The target was a protein containing a transcriptional coactivator p15 (PC4) C-terminal domain: MGKGDKPEKKFSTGEISATVWNNKVERDGKPMQFRTVSFQKRYKDNDGEWRESKSLKPADLPKAVLVLNKAYEYLVLKKDRQDNDIVIEEEPIE

The starting binder was an antibody Fv: VH: QVQLQQSGPELVKPGASVKISCKASGYTFTSGLMSWVKQRPGEGPEWIGRIVTYSGATSSTGKFKDKATLTADKSSNTAYIHLSSLTSEDSAVYFCARESTYKYFDYWGQGTTLTVSS VL: DIQMTQSPASLSASVGEAVTITCRLSENVNNYLAWYQQKQGKSPQLLVYRASNLAEGVPSRFSGSGSGTQFSLKINSLQPEDFGTYYCQHYYSWPYTFGGGTKLEIK

Folding the sequences together gives this model.
């Protein structure tokens, strides 16, 4: 009886990460799925505890762009295309 | 500010049905998922299931598949849980909870106490 | 379903003491574990997510740790407002499950 997917793929650099989720659901008795991406920047506070930042500094932007681009490439590029397209495959990085 | 406002307490007889509402405000209701959680007195919370508020698609455990039906009304930003064939085992507090993008529950409704009594 | 065993079931401690609550799981959930605090008659409130991230507004005397199948919540320098019941919860895959709870009483 109903089970959800684990996190599908994570891209991170430093304290910035993007996680791809495959959401498994049911509608009218038929299984369905859709993907979402969660984004997090975290930092250690003065007491050494991890917290999520709601803001990006300018220096964070290259890292944020990198992980989000990787997530987008993952979502739109397919490994086993039937066309003569050039397929770029990426391995998961933790 | 995100708020989840649930309907008031229910006192019902065994065999009846009840519909509990959860009205959302302070965020885009159709952008995410809403979970429902049952908590009996003195026990830990128990996840019932969730609904994709935009499409009406759901996920639930087999335990609650025939007991609970989840729906959402996009025009009123309200999620519902319908509980049927009530027994004393259904007496509990029922919470709606918004799923964050990481799937933990970041905002909870205040809870709705259901008492099933003869 | 992922089974969750939370210990202790209850404890009492004095203001200013440190306490540790543990949560053991039957399966590896990586770091997808949350801790909630529930005051009597209220809904649960998020304290920690991703095993060690403090939620907004949560004081730094709370700290979460662990990964995989064993996790801990530590409260340093316990305050009177910390009494209540604490629950761990995984969100690695549904069905999401909760621990049985730890009731913390302040002496």
């Amino acid at each position: 009886m109903g089970k959800g997917d684990k996190p599908e793929k994570k891209f991170s650099t430093g304290e910035i990460s993007a996680t791809v989720w495959n959401n498994k659901v049911e509608r009218d008795g038929k299984p369905m799925q859709f993907r979402t991406v969660s984004f997090q920047k975290r930092y250690k506070d003065n007491d050494g505890e991890w917290r999520e930042s709601k803001s990006l500094k300018p220096a964070d932007l290259p890292k944020a762009v990198l992980v989000l681009n990787k997530a987008y490439e993952y979502l739109v590029l397919k490994k086993d295309r039937q066309d003569n397209d050039i397929v770029i495959e990426e391995e998961p990085i933790e | 500010q995100v708020q989840l406002q649930q309907s008031g307490p229910e006192l019902v007889k065994p065999g009846a049905s009840v519909k509990i509402s959860c009205k959302a405000s302070g965020y885009t209701f159709t952008s995410g998922l809403m979970s429902w959680v049952k908590q009996r007195p003195g026990e830990g919370p128990e996840w019932i299931g969730r609904i994709v508020t935009y499409s009406g698609a759901t996920s639930s455990t087999g335990k609650f598949k025939d007991k609970a039906t989840l729906t959402a009304d996009k025009s009123s930003n309200t999620a519902y849980i319908h509980l049927s064939s009530l027994t004393s085992e259904d007496s509990a507090v029922y919470f709606c909870a918004r799923e964050s993008t990481y799937k933990y529950f970041d905002y909870w409704g205040q809870g709705t106490t259901l008492t099933v009594s003869s | 379903d992922i089974q969750m065993t939370q210990s202790p079931a209850s404890l009492s401690a004095s203001v200013g003491e440190a306490v540790t609550i543990t949560c053991r799981l039957s399966e590896n959930v990586n770091n997808y574990l949350a801790w909630y605090q529930q005051k009597q008659g209220k809904s649960p409130q998020l304290l920690v997510y991703r095993a060690s991230n403090l939620a907004e507004g949560v004081p730094s005397r709370f700290s979460g740790s662990g990964s995989g199948t064993q996790f801990s919540l530590k409260i340093n320098s316990l305050q009177p407002e910390d009494f209540g019941t604490y629950y761990c919860q995984h969100y690695y895959s549904w069905p999401y499950t909760f621990g049985g709870g730890t009731k913390l009483e302040i002496k």

All structures and outcomes here were model predictions, and experiments might show something different. Numbering is sequential along each chain; binder residues carry VH or VL, and unprefixed residues belong to the target.

The site spanned several target strands and the N-terminal loop. VH CDR2 lay along K24 to R27, while VH CDR3 covered W21, S38 and Q40. VL CDR2 and the neighboring framework met the stretch from D45 to K54, and VL CDR3 met G4 to P7.

## Candidate 1: VH Y102L, VL Y32R, VL N53H

VH Y102 rested on T19, W21, S38 and Q40, and VL Y32 on P7 and W21. VL N53 touched W50 and hydrogen-bonded to R42. The candidate ranked far worse than the start, which remained the working design. The model found no reliable placement for it. Removing both aromatic rings beside W21 may have been costly, but no edit was isolated.

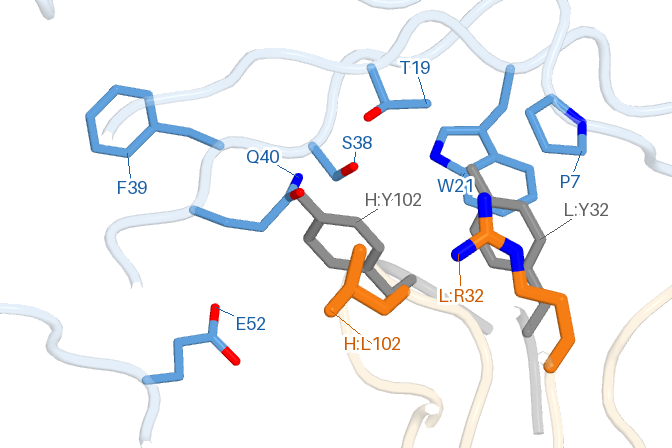
VH Y102L and VL Y32R near P7, W21 and Q40, with old side chains gray, new ones orange and target residues blue. Throughout, dashed lines are the polar contacts of just the one model drawn; a bond that most other predictions lack is treated as absent in the text.

## Candidate 2: VH R50H, VL L54I, VL Y92F

VH R50 hydrogen-bonded to the K24 backbone, and VL Y92 lay against K6 and P7. VL L54 touched E49 and R51 and paired its backbone with that of W50. Predicted affinity fell sharply. The pose was too uncertain for contacts to explain why such conservative-looking edits cost so much.

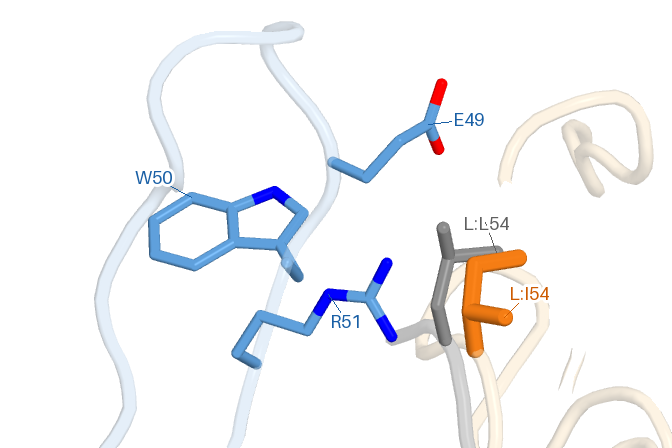
VL L54I beside E49, W50 and R51.

## Candidate 3: VH Y102H, VL N53I, VL W94H

VH Y102 covered the patch around W21 and S38, and VL N53 met R42 and W50. VL W94 touched G4 and hydrogen-bonded to the backbones of G4 and K24. This combination ranked better and became the working design.

VH H102 hydrogen-bonded to S38 and the F39 backbone, VL I53 lay against R42 and W50 to E52, and VL H94 hydrogen-bonded to D5. VH R50 lost its bond to K24, while VL R50 no longer sat near the like-charged R42. Compact polar rings and a nonpolar partner for W50 plausibly suited the site, though the credit could not be divided.

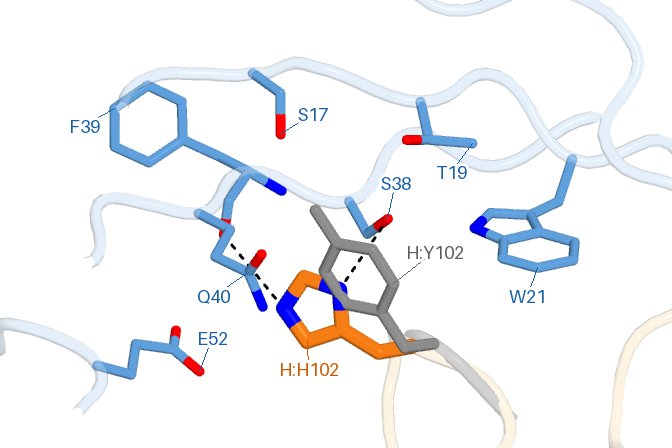
VH Y102H among T19, W21, S38, F39 and Q40.

## Candidate 4: VL I53E

VL I53 had been in contact with R42, W50, R51 and E52. Glutamate was computed to be unfavorable and was dropped. It hydrogen-bonded to Q40 and still touched R42 and W50, but left R51 and E52. The new bond probably did not repay the cost of putting a charge in place of nonpolar contact.

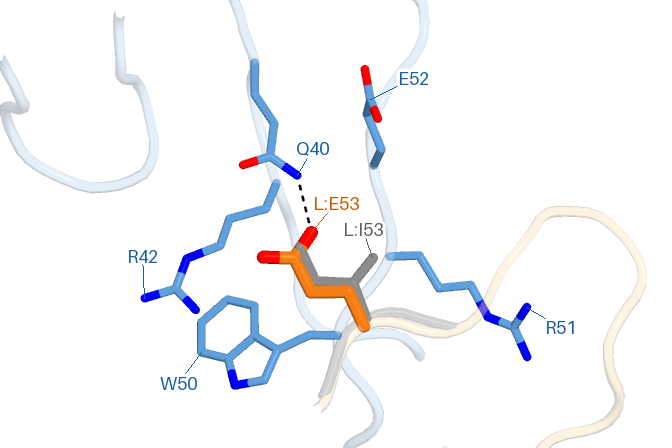
VL I53E with Q40, R42 and W50 to E52.

## Candidate 5: VL L54F, VL S93N, VL P95I

VL L54 lay along E49 to R51, VL S93 touched K3 and K6, and VL P95 had no lasting target contact. By the model, this candidate was much less likely to bind.

The pose shifted. VL F54 touched R51 but lacked the backbone bond to W50, and VL S60 lost its bond to D45. VL N93 made a backbone hydrogen bond to D5, and VL I95 stayed out of steady contact. The larger ring may have disturbed the backbone pairing, although the other edits could have contributed.

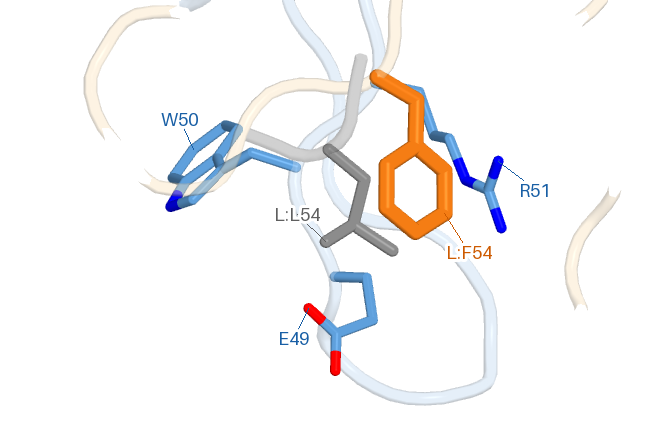
VL L54F next to E49, W50 and R51.

## Candidate 6: VH T58S

VH T58 shared a backbone hydrogen bond with E26. Serine was predicted to be harmless, but brought no gain and was not kept. The bond persisted, and VH R50 regained its bond to K24. A main-chain contact presumably had little need for threonine's methyl group.

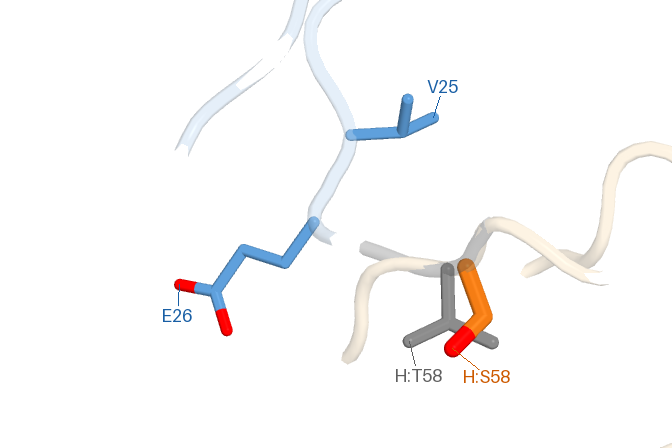
VH T58S alongside V25 and E26.

## Candidate 7: VL Y49L

The framework residue VL Y49 hydrogen-bonded to E52. Predicted affinity stayed about level, and the working design kept tyrosine. Leucine only grazed Q40 and E52, which suggested that the lost bond had contributed little.

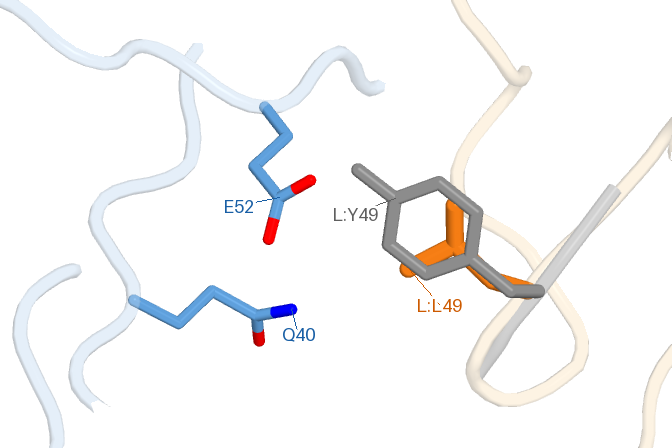
VL Y49L near Q40 and E52.

## Candidate 8: VH K103R, VL P95I, VL Y96N

VH K103 leaned on W21 and hydrogen-bonded to N23, whereas VL P95 and VL Y96 made no consistent target contact. The candidate ranked worse. Arginine preserved lysine's contacts, and the new VL residues formed no lasting ones, but VH S55 lost its bond to R27. Local contacts did not explain the result; altered support for VL CDR3 was one possibility.

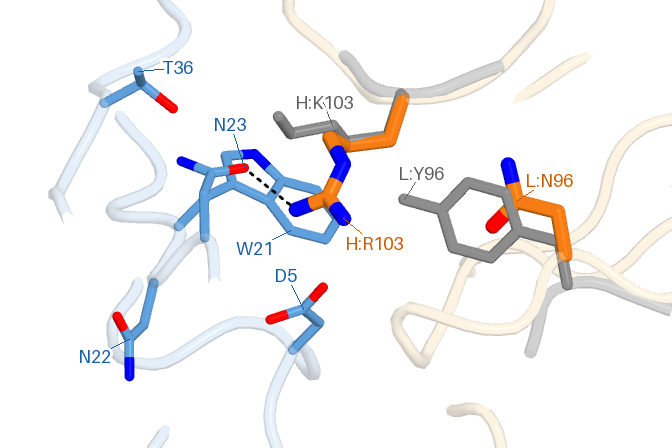
VH K103R and VL Y96N, with D5, W21 and N23.

## Candidate 9: VL Y32V, VL S52R, VL Y92L

VL Y32 sat against P7 and W21, VL Y92 sat against K6 and P7, and VL S52 just brushed R42 and W50. Together the edits were predicted to be very harmful.

VL V32 scarcely reached its partners, though VL L92 kept its own. VL R52 touched W50 but brought positive charge close to R42, and VH H102 lost its bond to F39. Lost aromatic coverage and charge repulsion were both plausible causes.

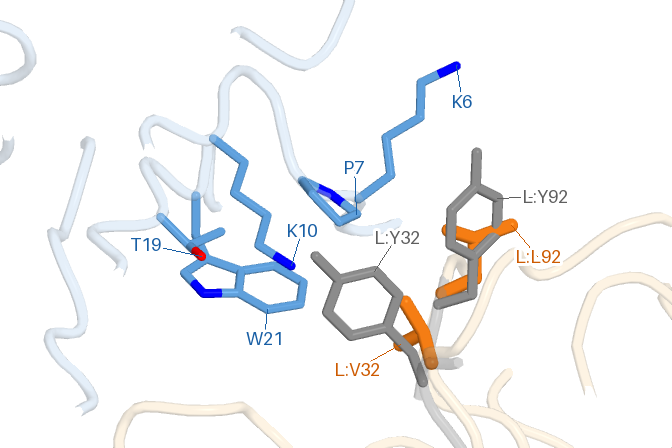
VL Y92L and VL Y32V around K6, P7 and W21.

## Candidate 10: VH S55Q

VH S55 hydrogen-bonded to R27 through its backbone. The edit was computed to be about neutral and was not carried forward. Glutamine made the same bond, so the side chain probably mattered little.

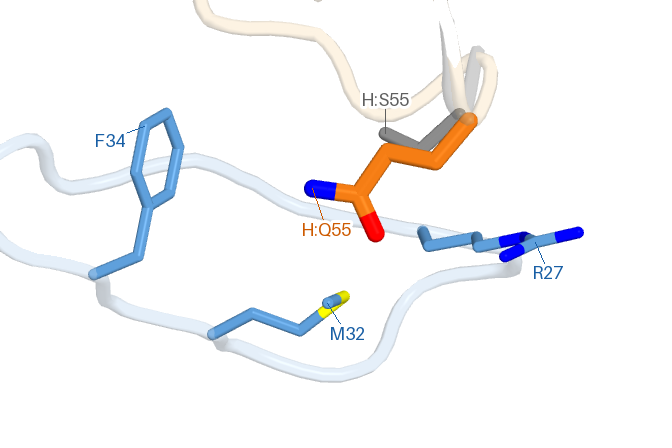
VH S55Q near R27, M32 and F34.

## Candidate 11: VL S93G

VL S93 rested against K3 and K6 in the target's N-terminal loop. Predicted affinity rose, and the edit joined the working design. Glycine made only glancing contact with G4, D5 and K6, so added contact at this position did not explain the gain. Its backbone freedom or smaller size may have let the loops settle together.

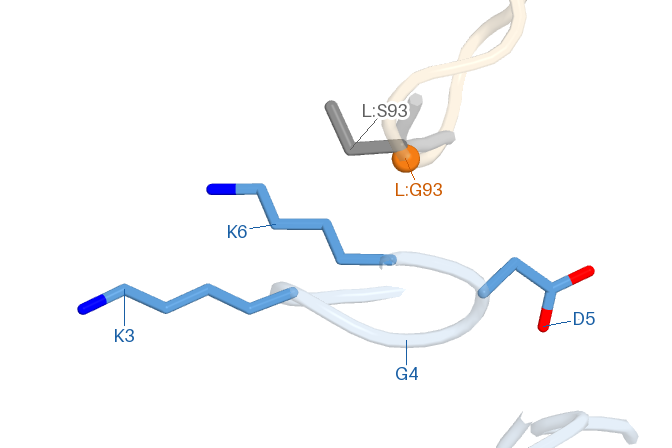
VL S93G beside K3, G4, D5 and K6.

## Candidate 12: VH A57P, VH H102Y, VL I53S

VH A57 touched V25, VH H102 bonded to S38 and F39, and VL I53 now lay against W50 and R51. The candidate ranked far worse than the working design.

VH P57 added contact with R27 and M32. The restored VH Y102 bonded to T19 in place of S38 and F39, VL S53 traded its packing for a bond to R42, and VL R50 again approached R42. Undoing features gained in candidate 3 probably hurt, though proline could have shared the blame.

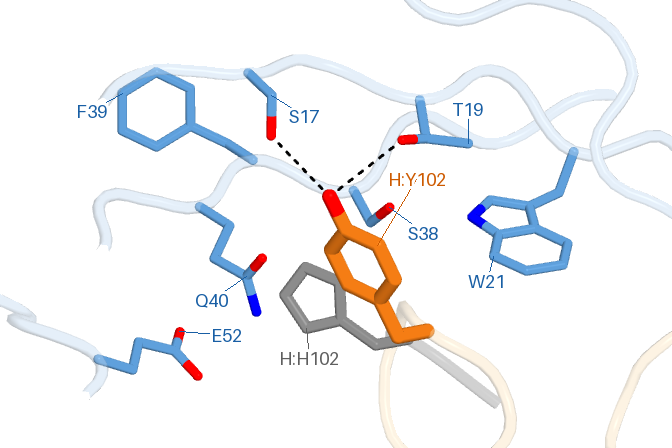
VH H102Y among T19, W21, S38, F39 and Q40.

## Candidate 13: VH T58S, VH T101F, VL I53N

VH T58 paired with the E26 backbone, VH T101 skimmed W21 and S38, and VL I53 covered W50 and R51. Predicted affinity fell steeply.

VH S58 kept its bond, VH F101 hardly met W21, and VL N53 engaged E52 instead. VH H102 lost its bonds to S38 and F39. Since VH T58S had been harmless alone, the likelier causes were bulk beside the histidine and lost nonpolar contact with W50.

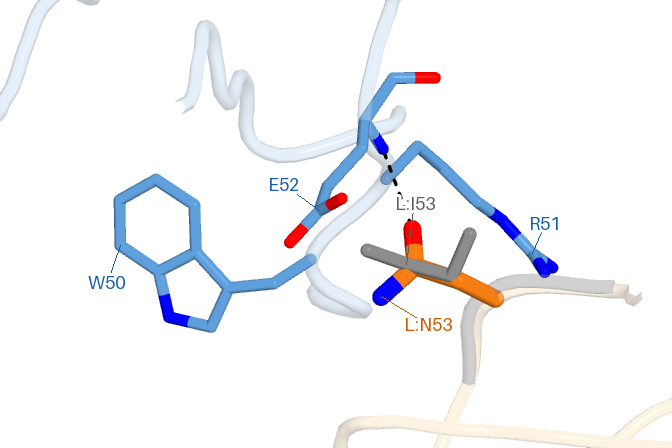
VL I53N near W50, R51 and E52, with the old binder overlaid on the new pose.

## Candidate 14: VL Y32M, VL R50T, VL L54W

VL Y32 touched P7 and W21, VL R50 sat near the like-charged K10, and VL L54 ran along E49 to R51. The set was computed to be strongly unfavorable.

Methionine and tryptophan retained the old contacts, and threonine removed the charge near K10 while only brushing Q40. However, VL V58 lost its hydrogen bond to R51, and VL S60 lost those to D45 and D47. These framework losses may have outweighed any electrostatic relief.

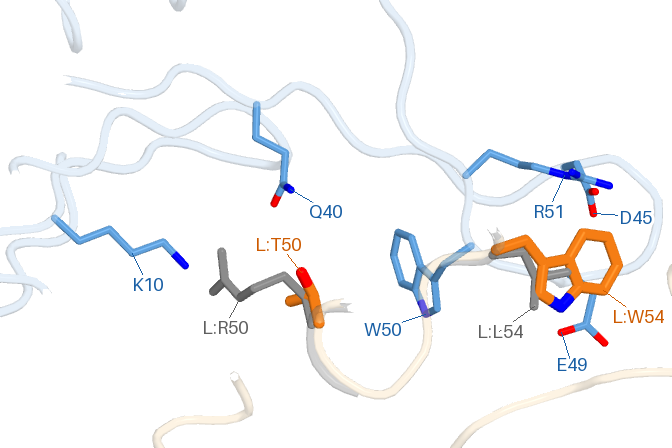
VL L54W and VL R50T with K10, Q40, D45 and E49 to R51.

## Candidate 15: VL L54W

VL L54 contacted E49 and R51 and bonded to the W50 backbone. Tryptophan alone made the Fv much less likely to bind, by the model. It kept those contacts, yet the same VL V58 and VL S60 bonds disappeared. This edit was therefore enough to cause those losses, probably because its bulk pushed the framework away from the target.

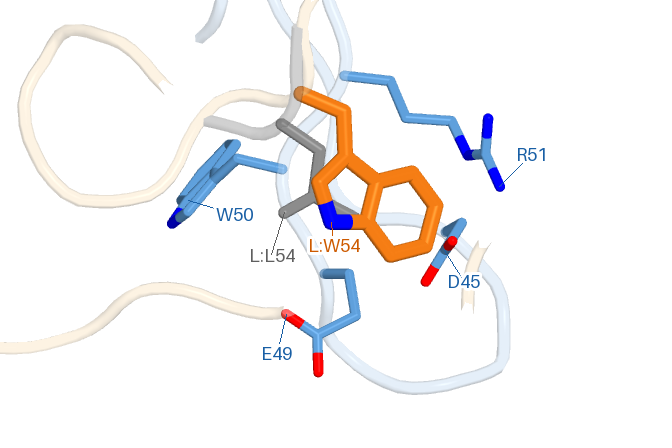
VL L54W beside D45, E49, W50 and R51.

## The resulting design

The best design was candidate 11, carrying VH Y102H, VL N53I, VL S93G and VL W94H: VH: QVQLQQSGPELVKPGASVKISCKASGYTFTSGLMSWVKQRPGEGPEWIGRIVTYSGATSSTGKFKDKATLTADKSSNTAYIHLSSLTSEDSAVYFCARESTHKYFDYWGQGTTLTVSS VL: DIQMTQSPASLSASVGEAVTITCRLSENVNNYLAWYQQKQGKSPQLLVYRASILAEGVPSRFSGSGSGTQFSLKINSLQPEDFGTYYCQHYYGHPYTFGGGTKLEIK

It ranked far better than the start, and its interface was predicted with moderate confidence.

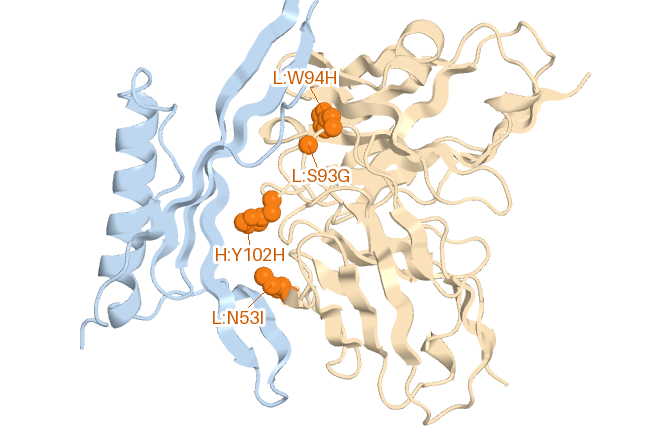
The whole final complex, with the target pale blue, the binder pale orange and side chains changed from the start as orange spheres.

The predictions favored medium-sized aliphatic residues along E49 to R51: VL I53 against W50, and VL L54 leaving room for the framework bonds of VL V58 and VL S60. They favored VL G93 at the N-terminal loop, along with histidines at VH 102, facing S38 and F39, and VL 94, facing D5, although neither histidine was tested alone. Aromatic VL Y32 and VL Y92 and the long side chain of VH K103 covered P7 and W21, again with evidence only from combined edits. VH 55, VH 58 and VL 49 tolerated the single edits tried.

The clearest things to avoid, by the model, were a large aromatic at VL 54 and an acid at VL 53. More tentatively, the predictions disfavored small polar residues at VL 53, bulk at VH 101 and extra positive charge near R42.